Interviewer: The target is a DUF1934 domain-containing protein from Bacillota, with this sequence: MKHLHPVICRVTRKSVNDGKSEVIHLGKAYLSQFSDGISLVYHESANEENCKVTLEVNDEIITCLRQGESVTMCTWQNLVPTSISIKTAFGQHFFNVMTYQVVIERELILVDYELLVDKDVIDRIEMKWEIKEEIHESN

The starting design is an 81-residue minibinder: GSIDIYRANGTELVFELFEDDGIEYPALSLTDIATGKEYINFTTPLEDERVYKKEKRQILKAFQEAGSVEEFLKSFHNLFY

The predicted pose of the binder on its target:
């Protein structure tokens, strides 16, 4: 049995190599808690498609499914090689991922990882989900 | 079928639309001209012509604006995430 809790979420992507940061989402999200994990669902505010994003955290593994005209699936696990898959109109493409930090806290989910093609590091990225629960403000 | 070929930064970007058994297949490849290394090589059955045309434009723009293969690959990733 699930109960969706409305929250406010700020999602940022930072390219560590470039020092550039981008706010991907700032607005409403829905938080669900399970016996062994959590999920966060939102529609991205920073793009015209309003892509639906489902972030799930289970046993220190973080997955993110982004659904729009394309479909992107990301998996992060600290110090374990994983991948990002992107389904495009031209087919499915994969980037290799090496994650160096995972933070899972009540109001913060953070991954710090390298994005690779073959053995070549393309970027170092920090993704951050900052969660503020508005429902706990009441009598 | 159609084939569009673009070259920059020592690489070749190829957009192809070919047919097999009545099904159209968009294909995309990116190859190093000097070594033949394939950075990108994939294809799929055509699902949505409007999305195909939009993505082709976006990918080509990223390729033409990039000053290196690494910049293109980063831009390609950022188009989809």
């Amino acid at each position: 049995m699930k109960h969706l809790h409305p929250v406010i979420c700020r999602v940022t992507r930072k390219s560590v190599n470039d020092g550039k940061s981008e706010v991907i989402h700032l607005g409403k999200a829905y938080l669900s808690q399970f016996s062994d994990g959590i999920s966060l669902v939102y529609h991205e505010s920073a793009n015209e498609e309003n892509c639906k994003v489902t972030l799930e955290v289970n046993d220190e593994i973080i997955t993110c499914l982004r659904q729009g005209e394309s479909v992107t699936m990301c998996t992060w696990q600290n110090l374990v090689p994983t991948s990002i898959s992107i389904k495009t109109a031209f087919g499915q493409h994969f980037f290799n991922v090496m994650t160096y930090q995972v933070v899972i806290e009540r109001e913060l989910i953070l991954v710090d990882y390298e994005l690779l093609v073959d053995k070549d590091v393309i970027d170092r990225i920090e993704m951050k989900w900052e969660i503020k629960e508005e429902i706990h403000e009441s009598n | 079928g159609s084939i569009d070929i673009y070259r920059a930064n020592g690489t070749e970007l190829v957009f192809e639309l070919f047919e097999d058994d009545g099904i159209e297949y968009p294909a995309l490849s990116l190859t190093d001209i000097a070594t033949g290394k394939e950075y990108i090589n994939f294809t799929t059955p055509l699902e949505d012509e409007r999305v195909y045309k939009k993505e082709k434009r976006q990918i080509l723009k990223a390729f033409q604006e990039a000053g290196s293969v690494e910049e293109f690959l980063k831009s390609f990733h950022n188009l989809f995430y």

Where do they meet?

Designer: The binder's strands and first helix surround F90, on a target loop. Its second helix and C-terminus lie against the target's strands, and salt bridges link the chains in several places. All structures and outcomes here come from computational prediction, not measurement. Each candidate is compared with the parent sequence, meaning the best design so far.

Interviewer: After the V51R mutation, does predicted binding go down?

Designer: Yes, it goes down, so valine stays. In the first helix, V51 rests against target E69. Arginine keeps that contact, reaches target T88 and A89, and hydrogen-bonds to the backbones of E69 and K87. Elsewhere, binder Y81 loses touch with target C64. Accommodating the long side chain may shift the binder, but the local contacts alone don't explain the decline.

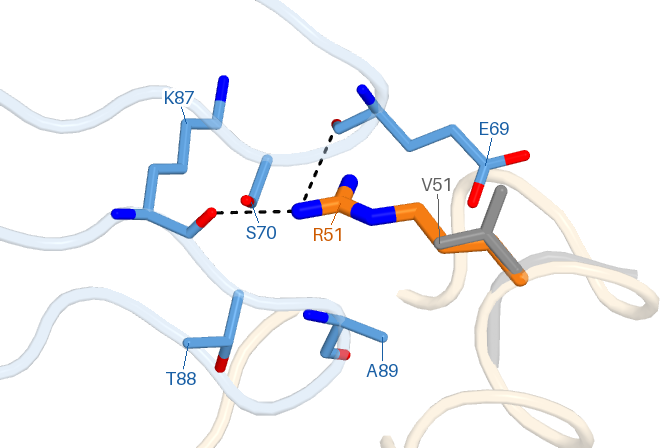
V51R, with the old side chain in gray, the new one in orange, and target E69, S70, K87, T88 and A89 in blue. Dashes in these pictures mark polar contacts in a single prediction; the text follows the consensus of the predictions, so the two can differ.

Interviewer: Can the N78Q candidate out-bind the parent sequence in the predictions?

Designer: No, it ties, and a tie leaves the parent sequence unchanged. N78, in the second helix, lies against target R13. Glutamine offers the same amide on a longer arm, yet only grazes target R13 and D123.

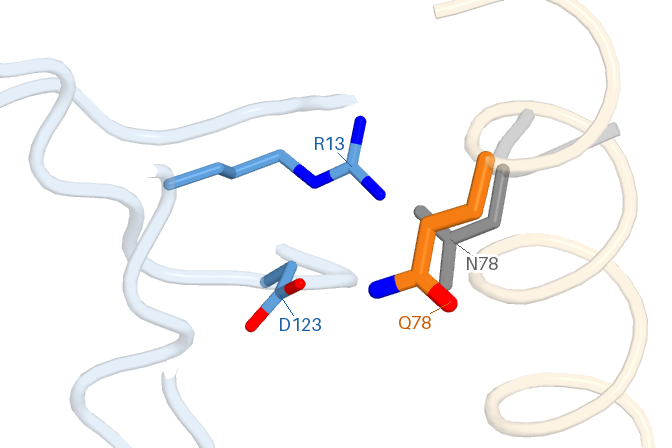
N78Q beside target R13 and D123.

Interviewer: Is K56M a neutral change as far as modelled binding goes?

Designer: Yes, neutral. This first-helix lysine leans on target F90, presumably through its hydrocarbon stem. Methionine hardly reaches the ring, so the more hydrophobic residue brings no closer packing.

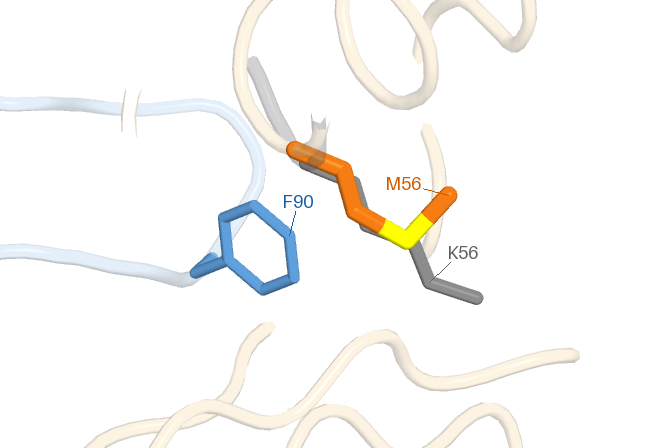
K56M next to target F90.

Interviewer: Does computed binding drop with L28I?

Designer: No, it stays level. Both isomers touch target F90 from the third strand, suggesting that either shape fits. Binder Y81 again loses target C64, so that loss alone is unlikely to explain the V51R result.

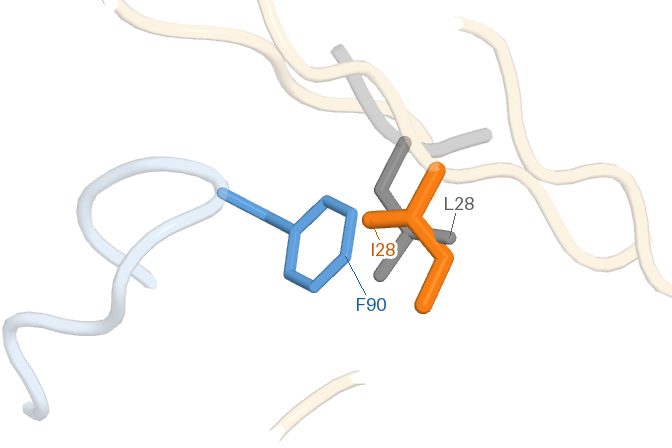
L28I with target F90.

Interviewer: Is Y81F expected to out-bind the parent sequence?

Designer: Yes, by a large margin, and it becomes the new parent sequence. The binder's terminal tyrosine sits against target C64, T72, C74 and M127, with a backbone hydrogen bond to R13. Phenylalanine keeps C64, T72 and C74, gives up M127 and that bond, and reaches target W76 and I84. Binder N78 now hydrogen-bonds to target R13. Burying a hydroxyl without a partner is costly, so removing it probably lets the ring settle better into this largely nonpolar pocket.

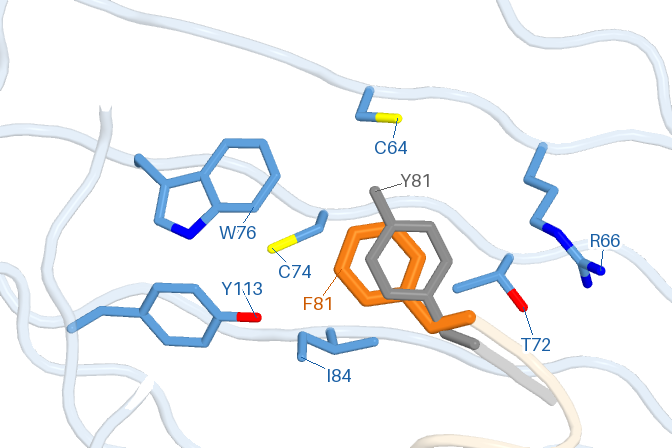
Y81F among target C64, R66, T72, C74, W76, I84 and Y113.

Interviewer: Is A8K neutral for predicted binding?

Designer: Yes, it is. Neither alanine nor lysine makes a lasting contact with the target from this first-strand position, so the added charge has no evident partner there.

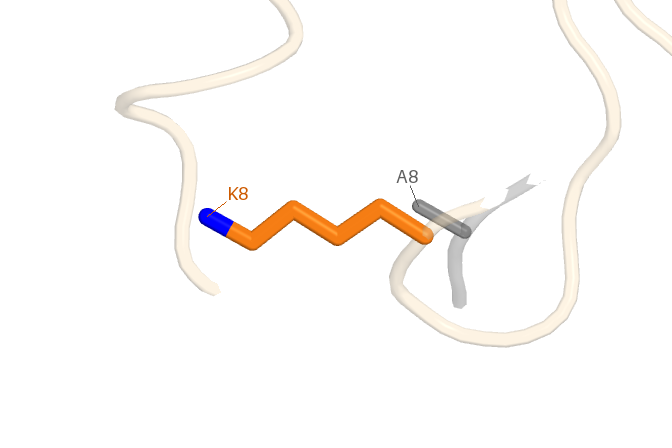
A8K, with no target residue near enough to be drawn.

Interviewer: After K74R, does modelled binding weaken?

Designer: No, it holds steady. From the second helix, lysine forms salt bridges with target D18 and D123 and a hydrogen bond with S15. Arginine keeps the D18 bridge but trades the other bonds for packing against target I122 and a hydrogen bond to its backbone. Either positive side chain seems to suit this acidic patch.

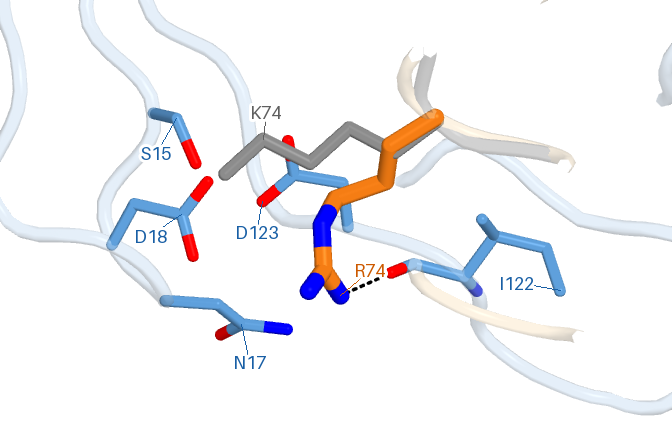
K74R near target S15, N17, D18, I122 and D123.

Interviewer: Can E70R beat the parent sequence on computed binding?

Designer: No, they come out about even. The second-helix glutamate just brushes target I122, whereas arginine lies against it. Reversing the charge and adding that contact bring no apparent net benefit.

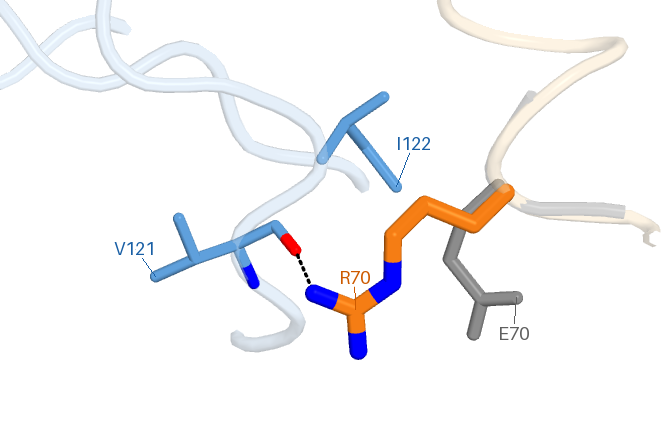
E70R alongside target V121 and I122.

Interviewer: Is T44S predicted to leave binding as it is?

Designer: Yes, the mutation is neutral. Threonine in the fourth strand contacts target F90 and G91. Serine, lacking the methyl group, only skims those residues and A89, which suggests that the methyl contributes little.

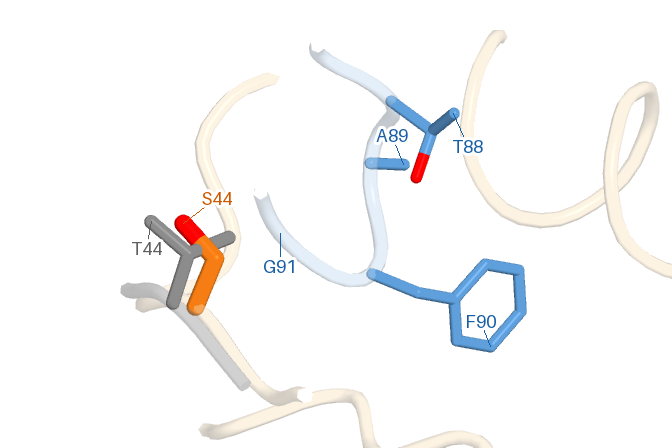
T44S by target T88, A89, F90 and G91.

Interviewer: Does E55D lower the expected affinity?

Designer: No, it stays about the same. The first-helix glutamate touches target T88 and A89 and hydrogen-bonds to the A89 backbone. The shorter aspartate packs against A89 and F90 and preserves that bond, which may be why it is tolerated. A salt bridge also forms between binder K37 and target D118.

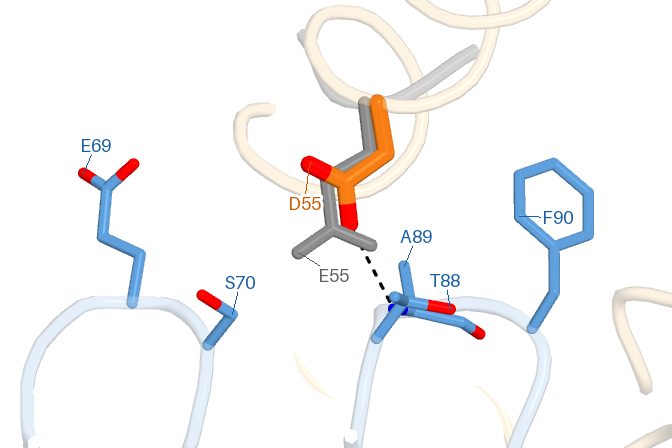
E55D with target E69, S70, T88, A89 and F90.

Interviewer: Can the F80W candidate out-bind the parent sequence, as modelled?

Designer: No, it falls short, and phenylalanine stays. At the end of the second helix, both residues fit against target S70, I86 and T88, and both hydrogen-bond through their backbone to target R66 and T72. Binder F81 even gains target M127. The contacts don't explain the loss, though the larger indole may be an awkward fit.

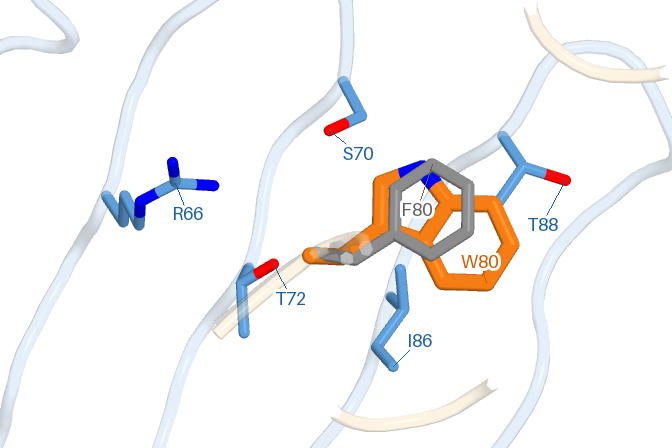
F80W amid target R66, S70, T72, I86 and T88.

Interviewer: Is R50H neutral as far as computed binding goes?

Designer: Yes, neutral. Arginine in the first helix makes a salt bridge with target E69, while the shorter, mostly uncharged histidine has no stable target contact. That bridge appears dispensable, perhaps because water competes well for both charges.

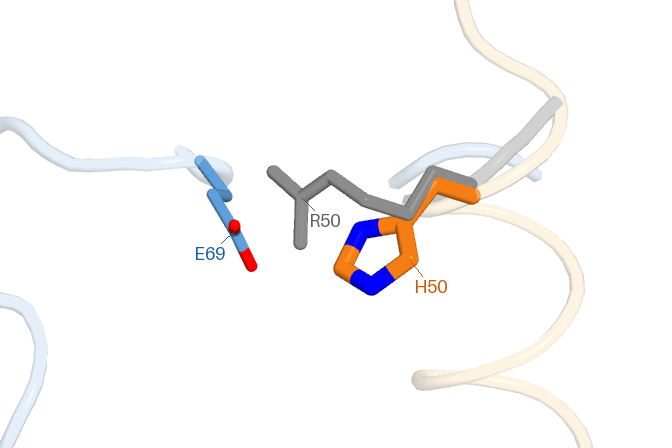
R50H near target E69.

Interviewer: With F42M, does predicted binding go down?

Designer: No, it goes up instead, and the mutation joins Y81F in the parent sequence. From the fourth strand, methionine covers the same target stretch as phenylalanine: F90, G91, Q92 and H93. Binder I40 now meets target H93, and binder K37 gains a salt bridge with target D118. A flexible side chain may follow this surface better than a rigid ring, letting its neighbours settle in. The K37 bridge also appears with the neutral E55D, so it is an unlikely explanation by itself.

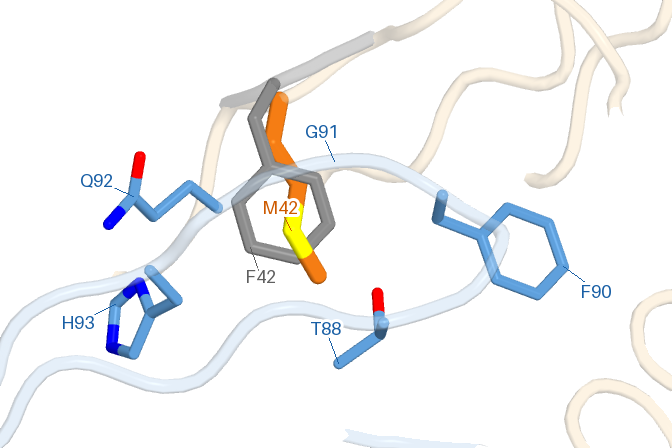
F42M against target T88, F90, G91, Q92 and H93.

Interviewer: Is K37N expected to bind more tightly than the parent sequence?

Designer: No, it ties. The binder's loop lysine pairs with target D118 and D120, and asparagine loses these salt bridges without finding another steady contact. As with binder R50, the charge pairing seems to add little.

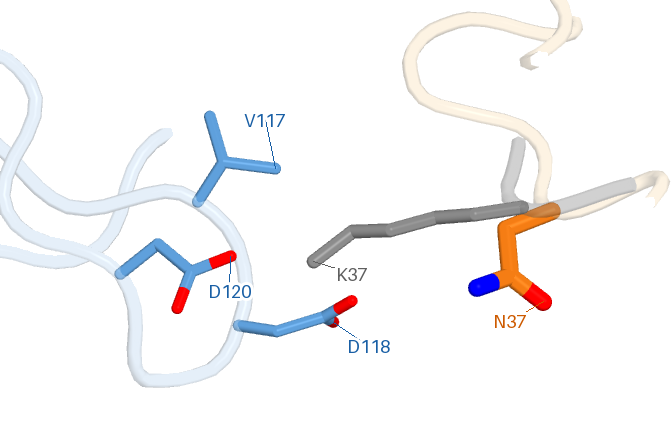
K37N beside target V117, D118 and D120.

Interviewer: Is F76N a neutral mutation for modelled binding?

Designer: No, it's detrimental, so F76 is kept. This second-helix ring packs against target H93 and F95, whereas the small, polar asparagine makes only glancing contact with them and with I86. Losing the aromatic packing is the likely cost. Binder E47, L73 and F81 gain contacts with target K87, V117 and M127, respectively, but these don't make up for it.

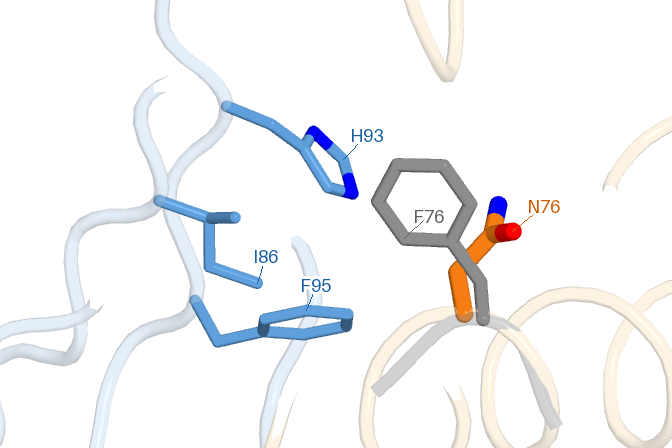
F76N facing target I86, H93 and F95.

Interviewer: Does computed binding fall after L79Y?

Designer: No, it stays level. Leucine and tyrosine alike scarcely reach target R66 from the second helix, so the ring finds little to pack against. Binder M42 picks up target T88, with no evident benefit.

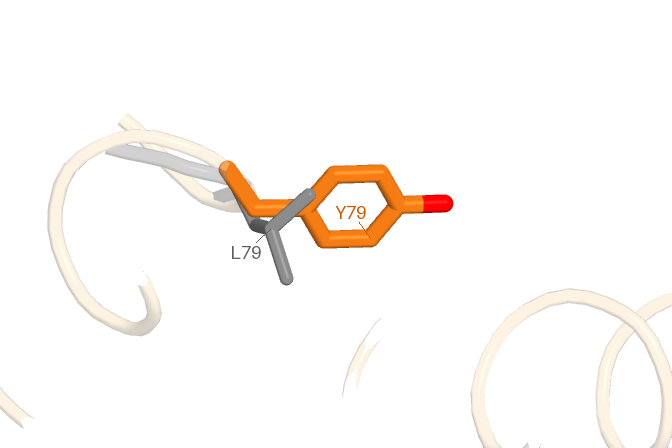
L79Y, with no target residue close enough to be shown.

Interviewer: Can T43Y out-bind the parent sequence in the predictions?

Designer: No, it's a tie. This fourth-strand position forms a backbone-to-backbone hydrogen bond with target F90. Tyrosine keeps it, consistent with an interaction that depends little on the side chain.

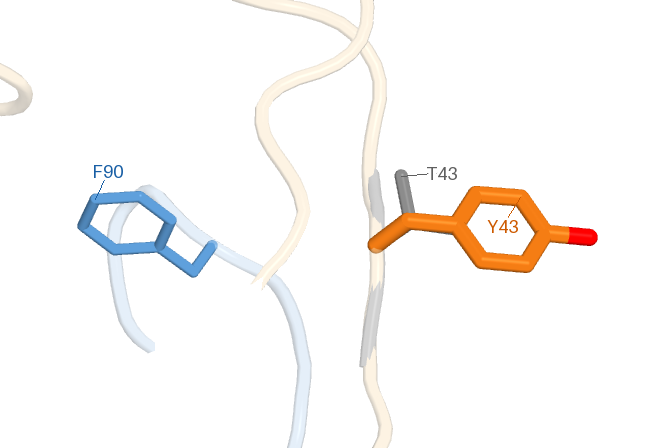
T43Y next to target F90.

Interviewer: Which candidate comes out best overall?

Designer: The one carrying F42M+Y81F. It is predicted to bind far better than the starting design, and its interface is modelled with confidence. Its sequence is: GSIDIYRANGTELVFELFEDDGIEYPALSLTDIATGKEYINMTTPLEDERVYKKEKRQILKAFQEAGSVEEFLKSFHNLFF

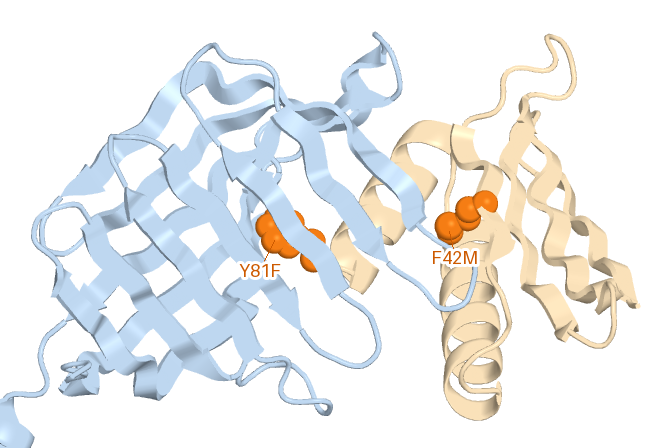
The whole final complex, with the target in pale blue, the binder in pale orange, and binder side chains M42 and F81 as orange spheres.

Interviewer: What does this target want from a binder?

Designer: The predictions favor well-fitted nonpolar side chains. At binder position 81, they prefer phenylalanine to tyrosine for the pocket around target C64, T72, C74 and W76. At 42, they prefer methionine to phenylalanine along target F90 to H93. They also favor keeping phenylalanine at 76, against target H93 and F95, and at 80, against target I86 and T88.

In the best design, target F90 stays enclosed by binder residues including F15, P26, L28, Y52 and I59, and is held by a backbone hydrogen bond from position 43. Of those enclosing residues, only L28 is varied, so the others' individual importance is unknown. Charged positions look more forgiving: binder position 74 accepts lysine or arginine, and the salt bridges from 37 or 50 can be given up, one position at a time.

The predictions argue against a hydroxyl on the binder's ring at 81, a small polar residue such as asparagine at 76, the bulk of tryptophan at 80, and arginine in place of the compact valine at 51, even though it adds contacts.